Side-chain recognition between a nanobody and an excisionase-family protein

The target was a DNA binding domain-containing protein of the excisionase family from Brevibacterium, possibly a single domain of the full protein.

Target sequence: MSDSPMRPRAYSTTDAAKYLGISRHTLEAWRVQGRGPAYRRLGTGHAARAMYLVEDLDSWIDSLETVGGGR

Starting nanobody (VHH) sequence: QVQLVETGGGLVQAGGSLRLSCAASGSTSSIYSMGWFRQAPGKEREFVATIRWRSGRTYYADSVKGRFTISRDNGKNMVYLQMHSLKPEDTAIYYCAARVLDPETIKTVYRYWGQGTQVTVSS

Structure prediction before any mutation:
Amino acid sequence: MSDSPMRPRAYSTTDAAKYLGISRHTLEAWRVQGRGPAYRRLGTGHAARAMYLVEDLDSWIDSLETVGGGR
Amino acid sequence: QVQLVETGGGLVQAGGSLRLSCAASGSTSSIYSMGWFRQAPGKEREFVATIRWRSGRTYYADSVKGRFTISRDNGKNMVYLQMHSLKPEDTAIYYCAARVLDPETIKTVYRYWGQGTQVTVSS
């Protein structure tokens, strides 16, 4: 068994929301609405959890319009 | 609410250097990125540089690439713009701005702006 810690390439809903600078409840609402960044479900049954890959978070926010143009 | 305060502007000879600082306070957890913009007399405000708050990734306008460096302090709400090889064309009011993700429109916006700091480059 490896003792080396792994830095996550995926975030929980809470940490993904922090990464984006929004509330967890906003991100959860977006999932229900079919909006927001791509996510995966990990686990089985009704206990499956949403996880967000960092690359999907980055791709999604980079695709968004910036008000007033520019970066 | 986020407040931004710029410091470090001034008068400098062409070829010189200046370092601008921006202090962010308030509800800074909402910030996705910080940027520097500038506005010369009679011109529209233009993008200079931006840094992503969490990743540290940087982007620059072509006109300043190689001469300016945007950075931030680890764990602090401070952003810097190090300017080298300054030209008279760099003369402008420099603004710090904070970019947030607007959950209502699902767009990003530079919502918070400082009052600006004057940089004057004499020939």

The site comprised a helical surface bearing target Ile22, Trp30, Trp60 and Ile61, together with the loop from Leu64 to Arg71. The nanobody's CDR3 lay across both, while CDR1 touched target Ile61 and CDR2 reached target Lys18, Tyr19, Asp62 and Arg71. Numbering runs sequentially along each chain and follows no antibody scheme.

All structures and outcomes here were computed, and remain predictions untested by measurement. Each variant was made from the working design, the best up to that point, and compared with it. Mutated residues always belong to the nanobody.

1. Y32F removed the hydroxyl from a CDR1 tyrosine that rested against target Ile61. The change seemed to help predicted binding, and the variant became the working design. Phe32 kept Ile61 and added target Leu20, while binder Pro103 gained contact with target Trp30. A wholly nonpolar ring probably suited these aliphatic neighbours better than a phenol did.

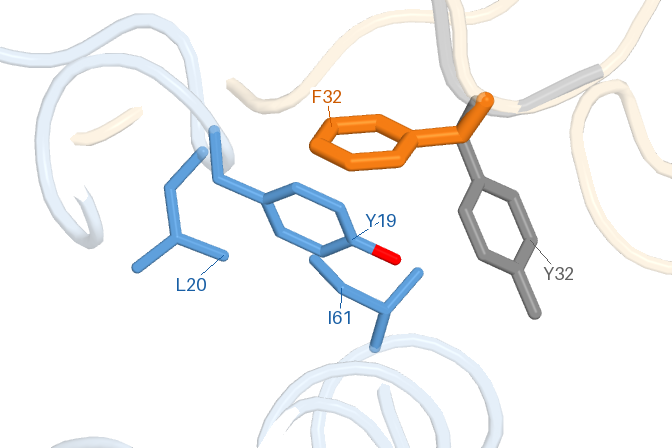
Y32F near target Tyr19, Leu20 and Ile61, with the old binder laid onto the new pose; in the close-ups, old side chains are gray, new ones orange and target residues blue. Each close-up shows one of several predicted models, with close polar atoms joined by dashes; some don't hold up in repeat predictions, and the text doesn't count them.

2. L101A/P103I altered CDR3, where Leu101 touched target Ile22, Trp30 and Trp60, and Pro103 touched the first two. Set against the working design, the variant was predicted to be a far weaker binder and was dropped. No reliable pose emerged. Alanine may have left the hydrophobic patch uncovered, or losing proline may have loosened the loop; the effects could not be separated.

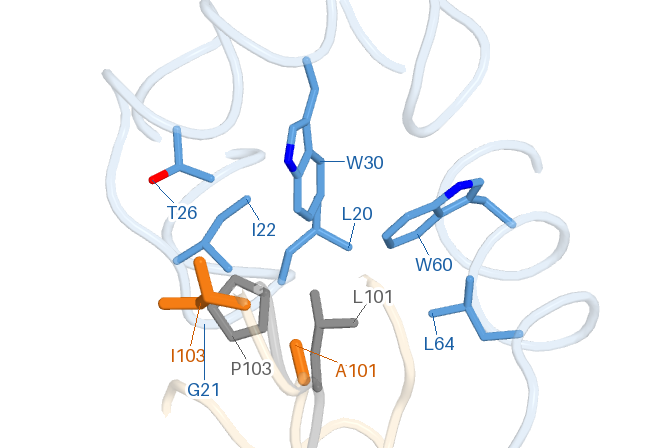
L101A/P103I among target Ile22, Trp30 and Trp60.

3. T108L/Y110L changed two CDR3 residues along the target loop. Thr108 touched target Leu64, hydrogen-bonded to Thr66 and paired its backbone with Glu65 and Val67; Tyr110 lay against target Thr66 and Arg71 and bonded to the latter's backbone. Owing to these mutations, the modelled complex strengthened, and both were carried forward. Leu108 preserved the backbone pairing and packed against Leu64 and Thr66, while Leu110 moved to target Gly68. Binder Phe37, Phe47 and Thr50 also met the end of the target chain. Added nonpolar burial may have outweighed the lost hydrogen bonds.

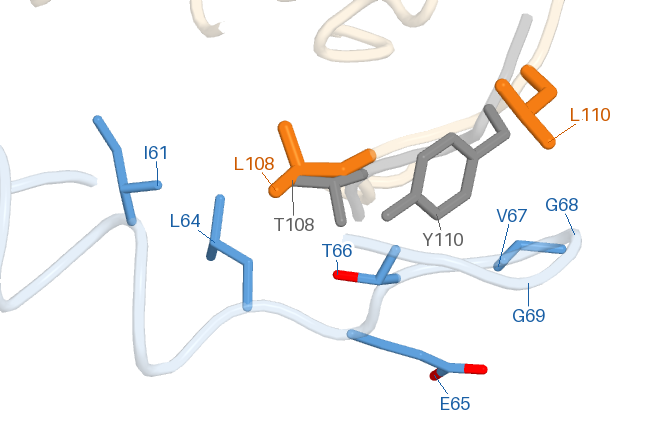
T108L/Y110L along the target loop from Leu64 to Gly69.

4. R54Q/L101F replaced Arg54, which touched target Lys18 and Tyr19 and bonded to the Lys18 backbone, and Leu101, now against target Leu20, Ile22, Trp30 and Trp60. Swapped into the working design, the pair impaired predicted binding and was not kept. Gln54 retained the packing without the hydrogen bond, and Phe101 additionally reached target Leu64. The lost bond or the ring's bulk could have been responsible; wider contact did not ensure a better fit.

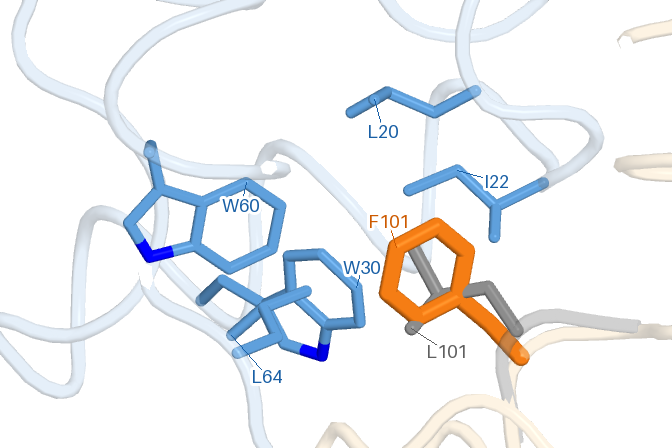
L101F among target Leu20, Ile22, Trp30, Trp60 and Leu64.

5. L108T restored threonine where leucine packed against target Leu64 and Thr66 and paired its backbone with the loop. When binding was modelled, the result was a large loss relative to the working design, and leucine stayed. The complex could not be placed with confidence. Threonine had been workable alongside Tyr110, so the interface apparently depended on the larger nonpolar side chain once position 110 was leucine.

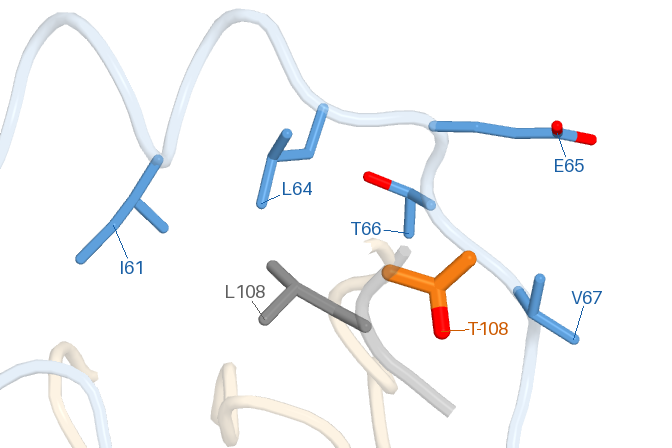
L108T beside target Leu64, Glu65, Thr66 and Val67.

6. S55D/I106M changed Ser55, next to target Tyr19, and Ile106, which lay against target Trp30, Arg35 and Trp60. The change seemed to do almost nothing to predicted binding and was not adopted. Asp55 made no lasting contact, while Met106 kept isoleucine's partners. The serine contact was probably dispensable, and a flexible nonpolar chain appeared able to cover the tryptophans.

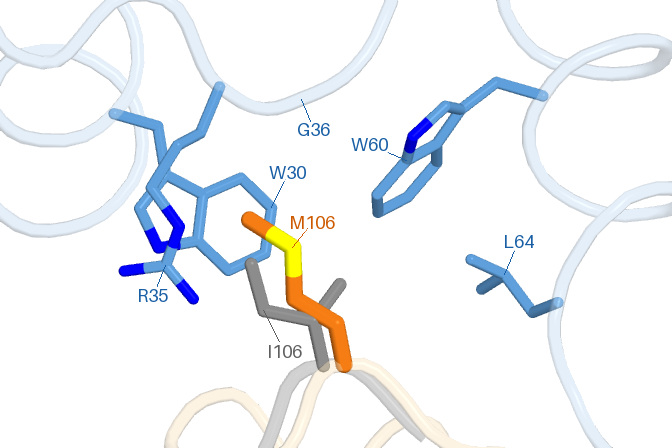
I106M beside target Trp30, Arg35 and Trp60.

7. L101I/I106L exchanged isomers at the binder positions facing target Trp30 and Trp60, where Leu101 also touched Leu20 and Ile22, and Ile106 touched Arg35. The variant was predicted to be roughly an equivalent binder, and the working design stood. Ile101 shifted to target Leu20, Trp60 and Leu64, while Leu106 retained the existing contacts. The patch seemed to accept different branching when size and hydrophobicity were preserved.

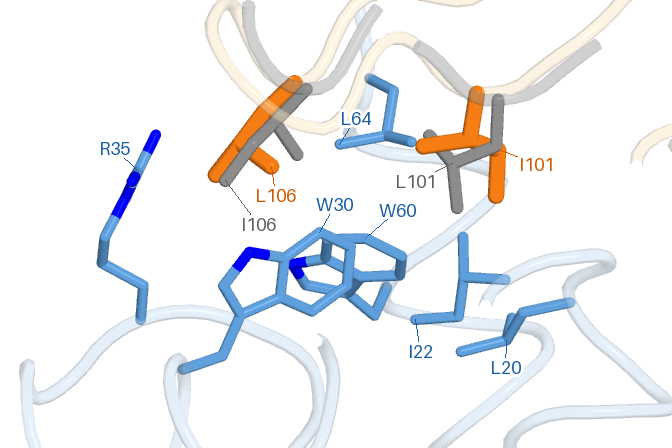
L101I/I106L near target Leu20, Ile22, Trp30, Arg35, Trp60 and Leu64.

8. L108S put a small polar residue in place of the leucine lying against target Leu64 and Thr66. With this mutation the modelled complex weakened greatly, and the variant was discarded. No dependable pose was found. Serine, like threonine, could in principle still pair through its backbone, so the loss again pointed to leucine's side-chain packing in this background.

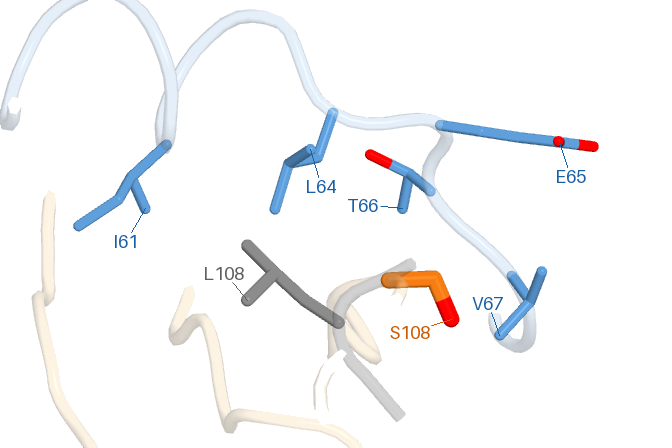
L108S beside target Ile61 and the loop from Leu64 to Val67.

9. F32L/L101E replaced Phe32, against target Ile61, and Leu101, against target Leu20, Ile22, Trp30 and Trp60. Introduced into the working design, the mutations severely impaired predicted binding and were rejected. The model gave no trustworthy arrangement. Glutamate was the likelier cause, because burying a carboxylate among nonpolar groups is costly, although F32L was not tested alone.

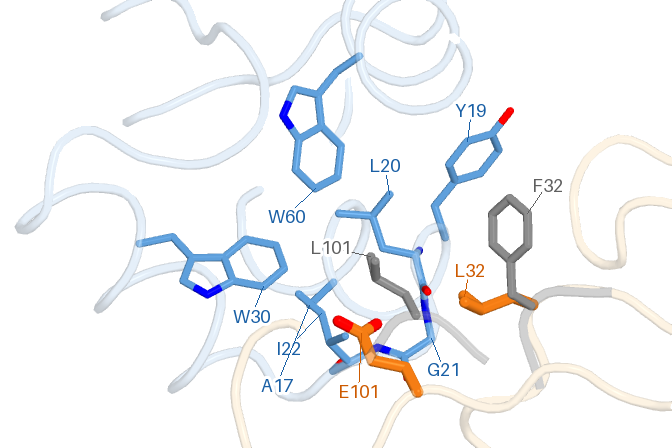
F32L/L101E laid onto the earlier design's pose, near target Leu20, Ile22, Trp30 and Trp60.

10. K107Y/L110M replaced Lys107, which packed against target Glu65 and Val67 and formed a salt bridge with the glutamate, and Leu110, beside target Gly68. The computed result for binding was a large loss, and neither mutation was retained. The binding pose became uncertain. Tyrosine could not supply the charge pairing, a plausible cause, but methionine may also have contributed.

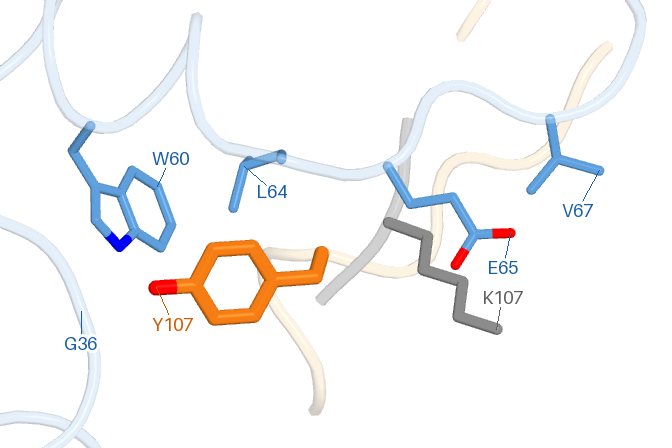
K107Y laid onto the earlier design's pose, near target Leu64, Glu65 and Val67.

11. L110F placed an aromatic ring where leucine touched target Gly68. The change seemed to hurt predicted binding badly and was set aside. Phe110 only grazed target Val67, Gly68 and Gly69, and binder Arg99 lost its hydrogen bond to the Val67 backbone. The ring perhaps fitted poorly in leucine's place while lacking the hydroxyl with which the original tyrosine had anchored itself.

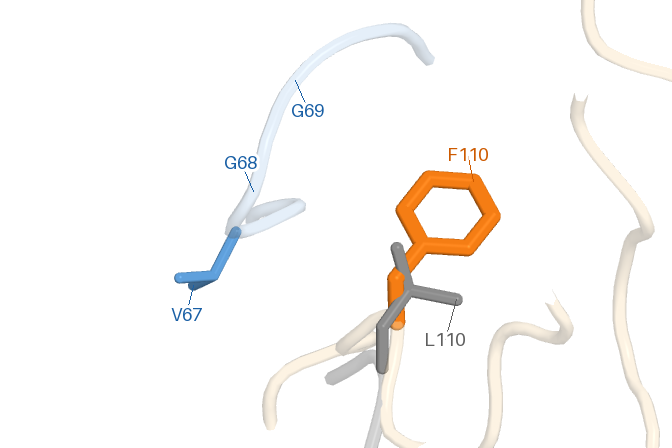
L110F near target Val67, Gly68 and Gly69.

12. S55Y/Y59F altered CDR2, where Ser55 touched target Tyr19 and Tyr59 lay against target Arg71. Compared with the working design, the variant was expected to bind about equally well and was not taken forward. Tyr55 kept Tyr19, added packing and hydrogen bonds with target Arg7 and Tyr11, and Phe59 stayed on Arg71. Binder Arg52, however, lost its salt bridge with target Asp62, which may have offset the gains.

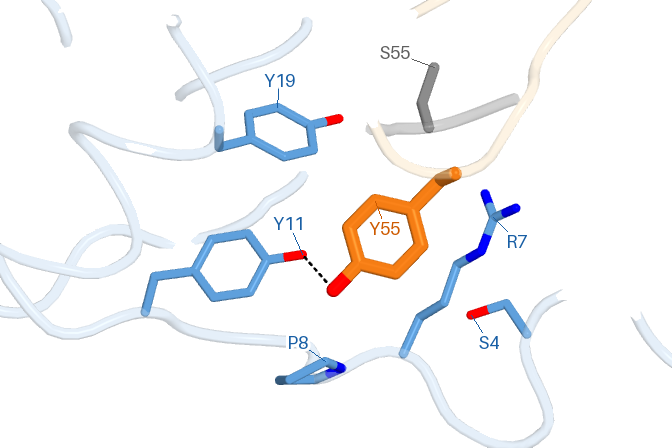
S55Y near target Arg7, Tyr11 and Tyr19.

13. R52T/K107G removed the binder's salt bridges from Arg52 to target Asp62 and from Lys107 to target Glu65, along with the lysine's packing on Val67. Owing to the pair, the predicted complex weakened sharply, and the working design was unchanged. No convincing pose remained. Lost charge complementarity was a reasonable explanation, though glycine could also have made CDR3 too flexible.

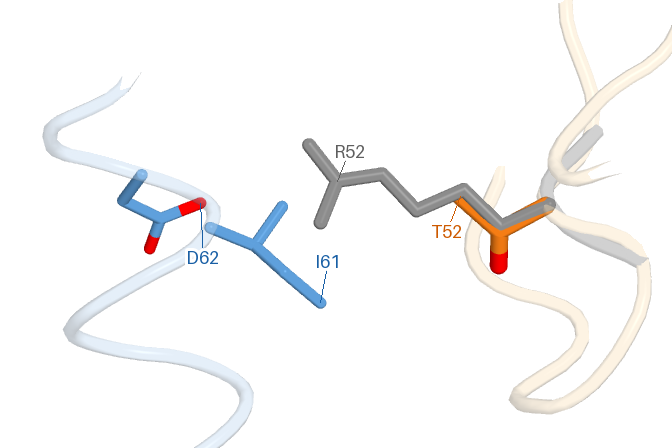
R52T laid onto the earlier design's pose, beside target Ile61 and Asp62.

14. Y59D/L101I changed Tyr59, against target Arg71, and Leu101, against target Leu20, Ile22, Trp30 and Trp60. Placed in the working design, the pair did not appreciably alter predicted binding and was not kept. Asp59 formed a salt bridge with Arg71, and Ile101 again settled on Leu20, Trp60 and Leu64. An ion pair near the end of a chain may have repaid little more than its cost in displaced water.

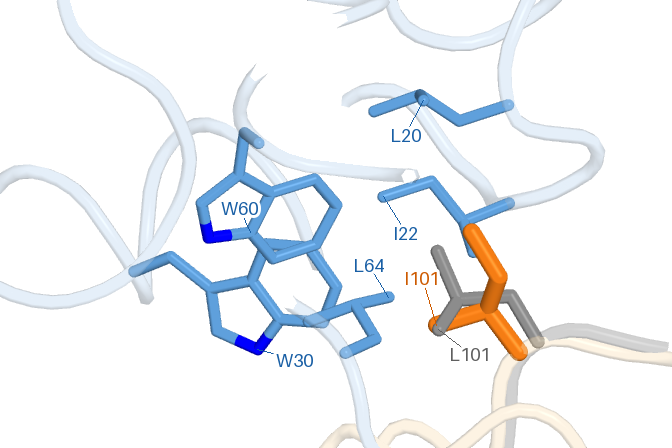
L101I among target Leu20, Ile22, Trp30, Trp60 and Leu64.

15. F32I/L110Y replaced Phe32, against target Ile61, and returned tyrosine where Leu110 touched target Gly68. Modelled binding showed a gain, and this variant became the working design. Ile32 touched both Leu20 and Ile61 of the target. Tyr110 recovered its packing on target Thr66 and Arg71 and its bond to the Arg71 backbone, now with Leu108 in place. Binder Arg52 and Arg57 gained salt bridges with target Asp58 and Asp62, respectively. Better seating at both positions was plausible, but neither mutation could be credited alone.

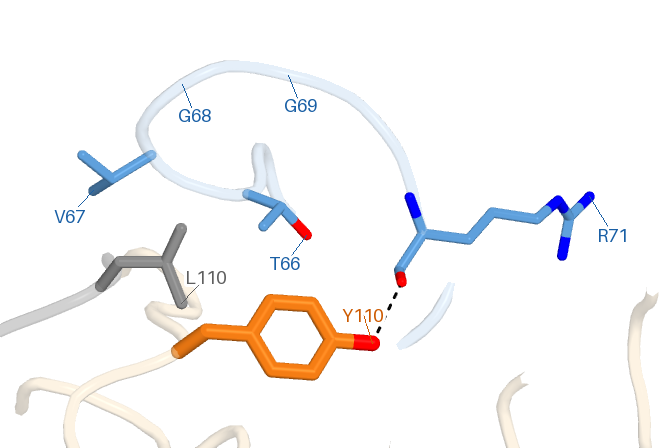
L110Y beside target Thr66, Val67, Gly68 and Arg71.

16. I32Q/L101E put polar side chains in place of Ile32, against target Leu20 and Ile61, and Leu101, against target Ile22, Trp30 and Trp60. The change seemed to hurt predicted binding greatly and was discarded. As with the earlier Glu101 variant, no reliable pose was obtained. Both new residues would probably have had to shed water without finding polar partners.

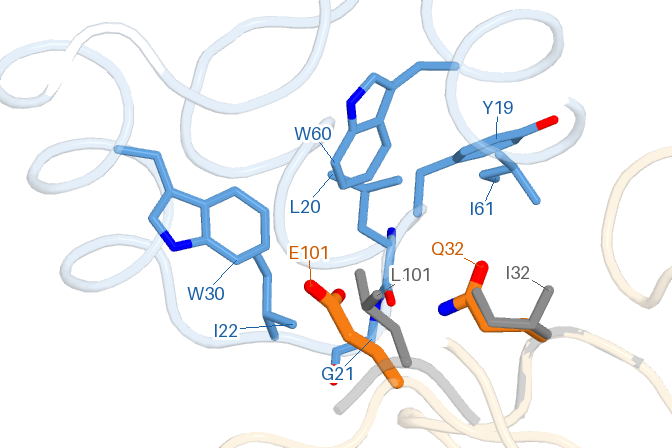
I32Q/L101E laid onto the earlier design's pose, near target Leu20, Ile22, Trp30, Trp60 and Ile61.

17. Y59R/I106L replaced Tyr59, against target Arg71, and Ile106, against target Trp30, Arg35 and Trp60. Set against the working design, the variant was predicted to be a weaker binder and was dropped. Leu106 kept the same partners, whereas Arg59 brought a positive charge close to Arg71. Repulsion was the likelier cause, since Leu106 had been tolerated in variant 7.

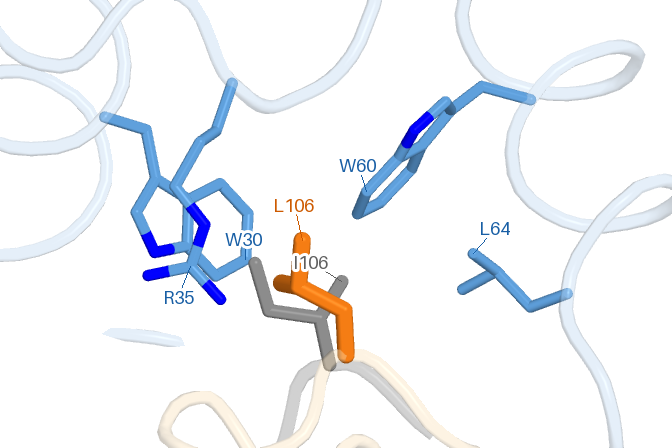
I106L beside target Trp30, Arg35, Trp60 and Leu64.

18. R54G/L101A truncated Arg54, which rested on target Tyr19, and Leu101, which covered target Ile22, Trp30 and Trp60. As a result the modelled complex weakened greatly, and neither mutation was adopted. Gly54 scarcely reached Tyr19, and Ala101 only brushed target Leu20 and Ile22. Together with variant 2, this suggested that alanine was too short to cover the tryptophans, although it was never tested alone.

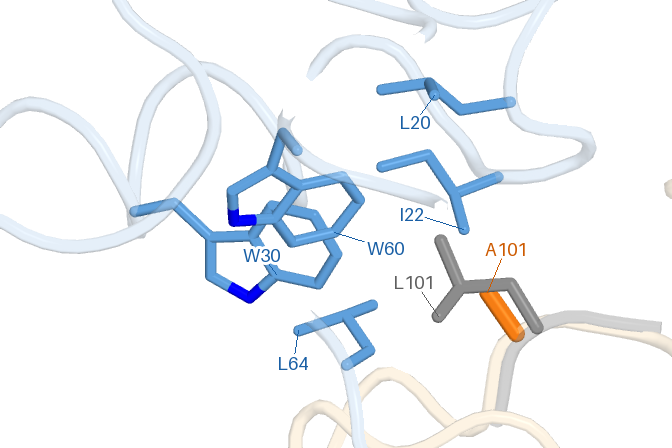
L101A near target Leu20, Ile22, Trp30 and Trp60.

19. T28I changed a CDR1 threonine that had no persistent contact with the target. Swapped into the working design, it left predicted binding about the same and was not retained. Ile28 also made no lasting contact, so its added hydrophobicity presumably had nothing to act upon.

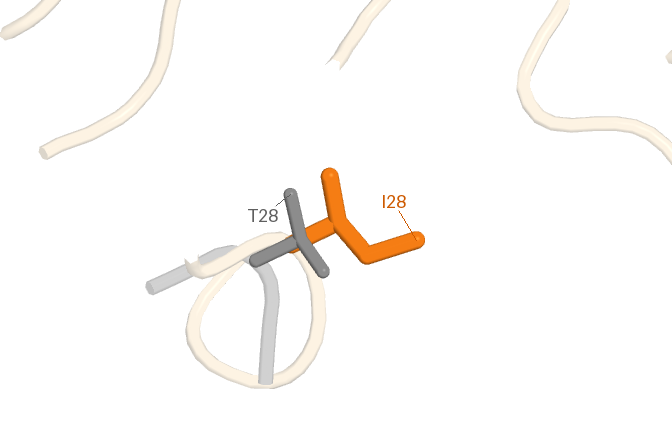
T28I, with no target residue close enough to be drawn.

The best design was variant 15, which differed from the start by Y32I/T108L. It had a confidently modelled interface and was predicted to bind far better than the starting nanobody.

Final sequence: QVQLVETGGGLVQAGGSLRLSCAASGSTSSIISMGWFRQAPGKEREFVATIRWRSGRTYYADSVKGRFTISRDNGKNMVYLQMHSLKPEDTAIYYCAARVLDPETIKLVYRYWGQGTQVTVSS

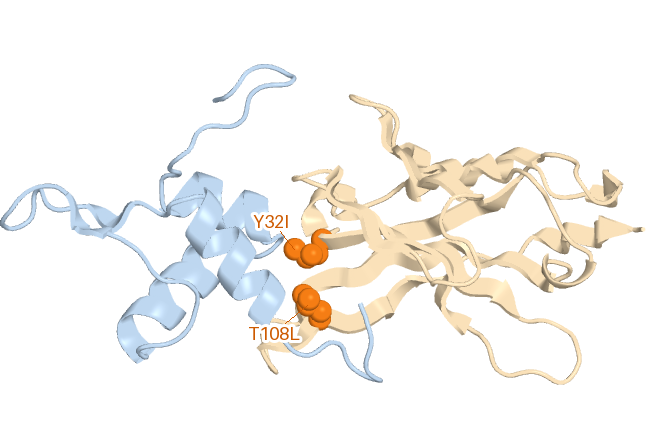
The whole final complex, with the target in pale blue, the binder in pale orange and side chains that differ from the start as orange spheres.

For this target, the predictions favored nonpolar cover of the helical surface. Binder positions 101 and 106 suited medium-sized hydrophobic side chains against target Trp30 and Trp60: leucine or isoleucine at either, and also methionine at 106. Position 32 suited isoleucine or phenylalanine against target Leu20 and Ile61. Along the target loop, the favored arrangement was binder Leu108, pairing its backbone with Glu65 and Val67, and binder Tyr110, reaching the Arg71 backbone. Around these, binder Arg52, Arg57 and Lys107 complemented target Asp58, Asp62 and Glu65.

The predictions argued against phenylalanine at binder position 110 and against small polar residues at 108, at least alongside Leu110. On the less direct evidence of paired mutations, they also disfavored alanine, glutamate and perhaps phenylalanine at 101, loss of Lys107, and a positive charge at 59 facing target Arg71. Changes at 28 and 55 offered no predicted advantage.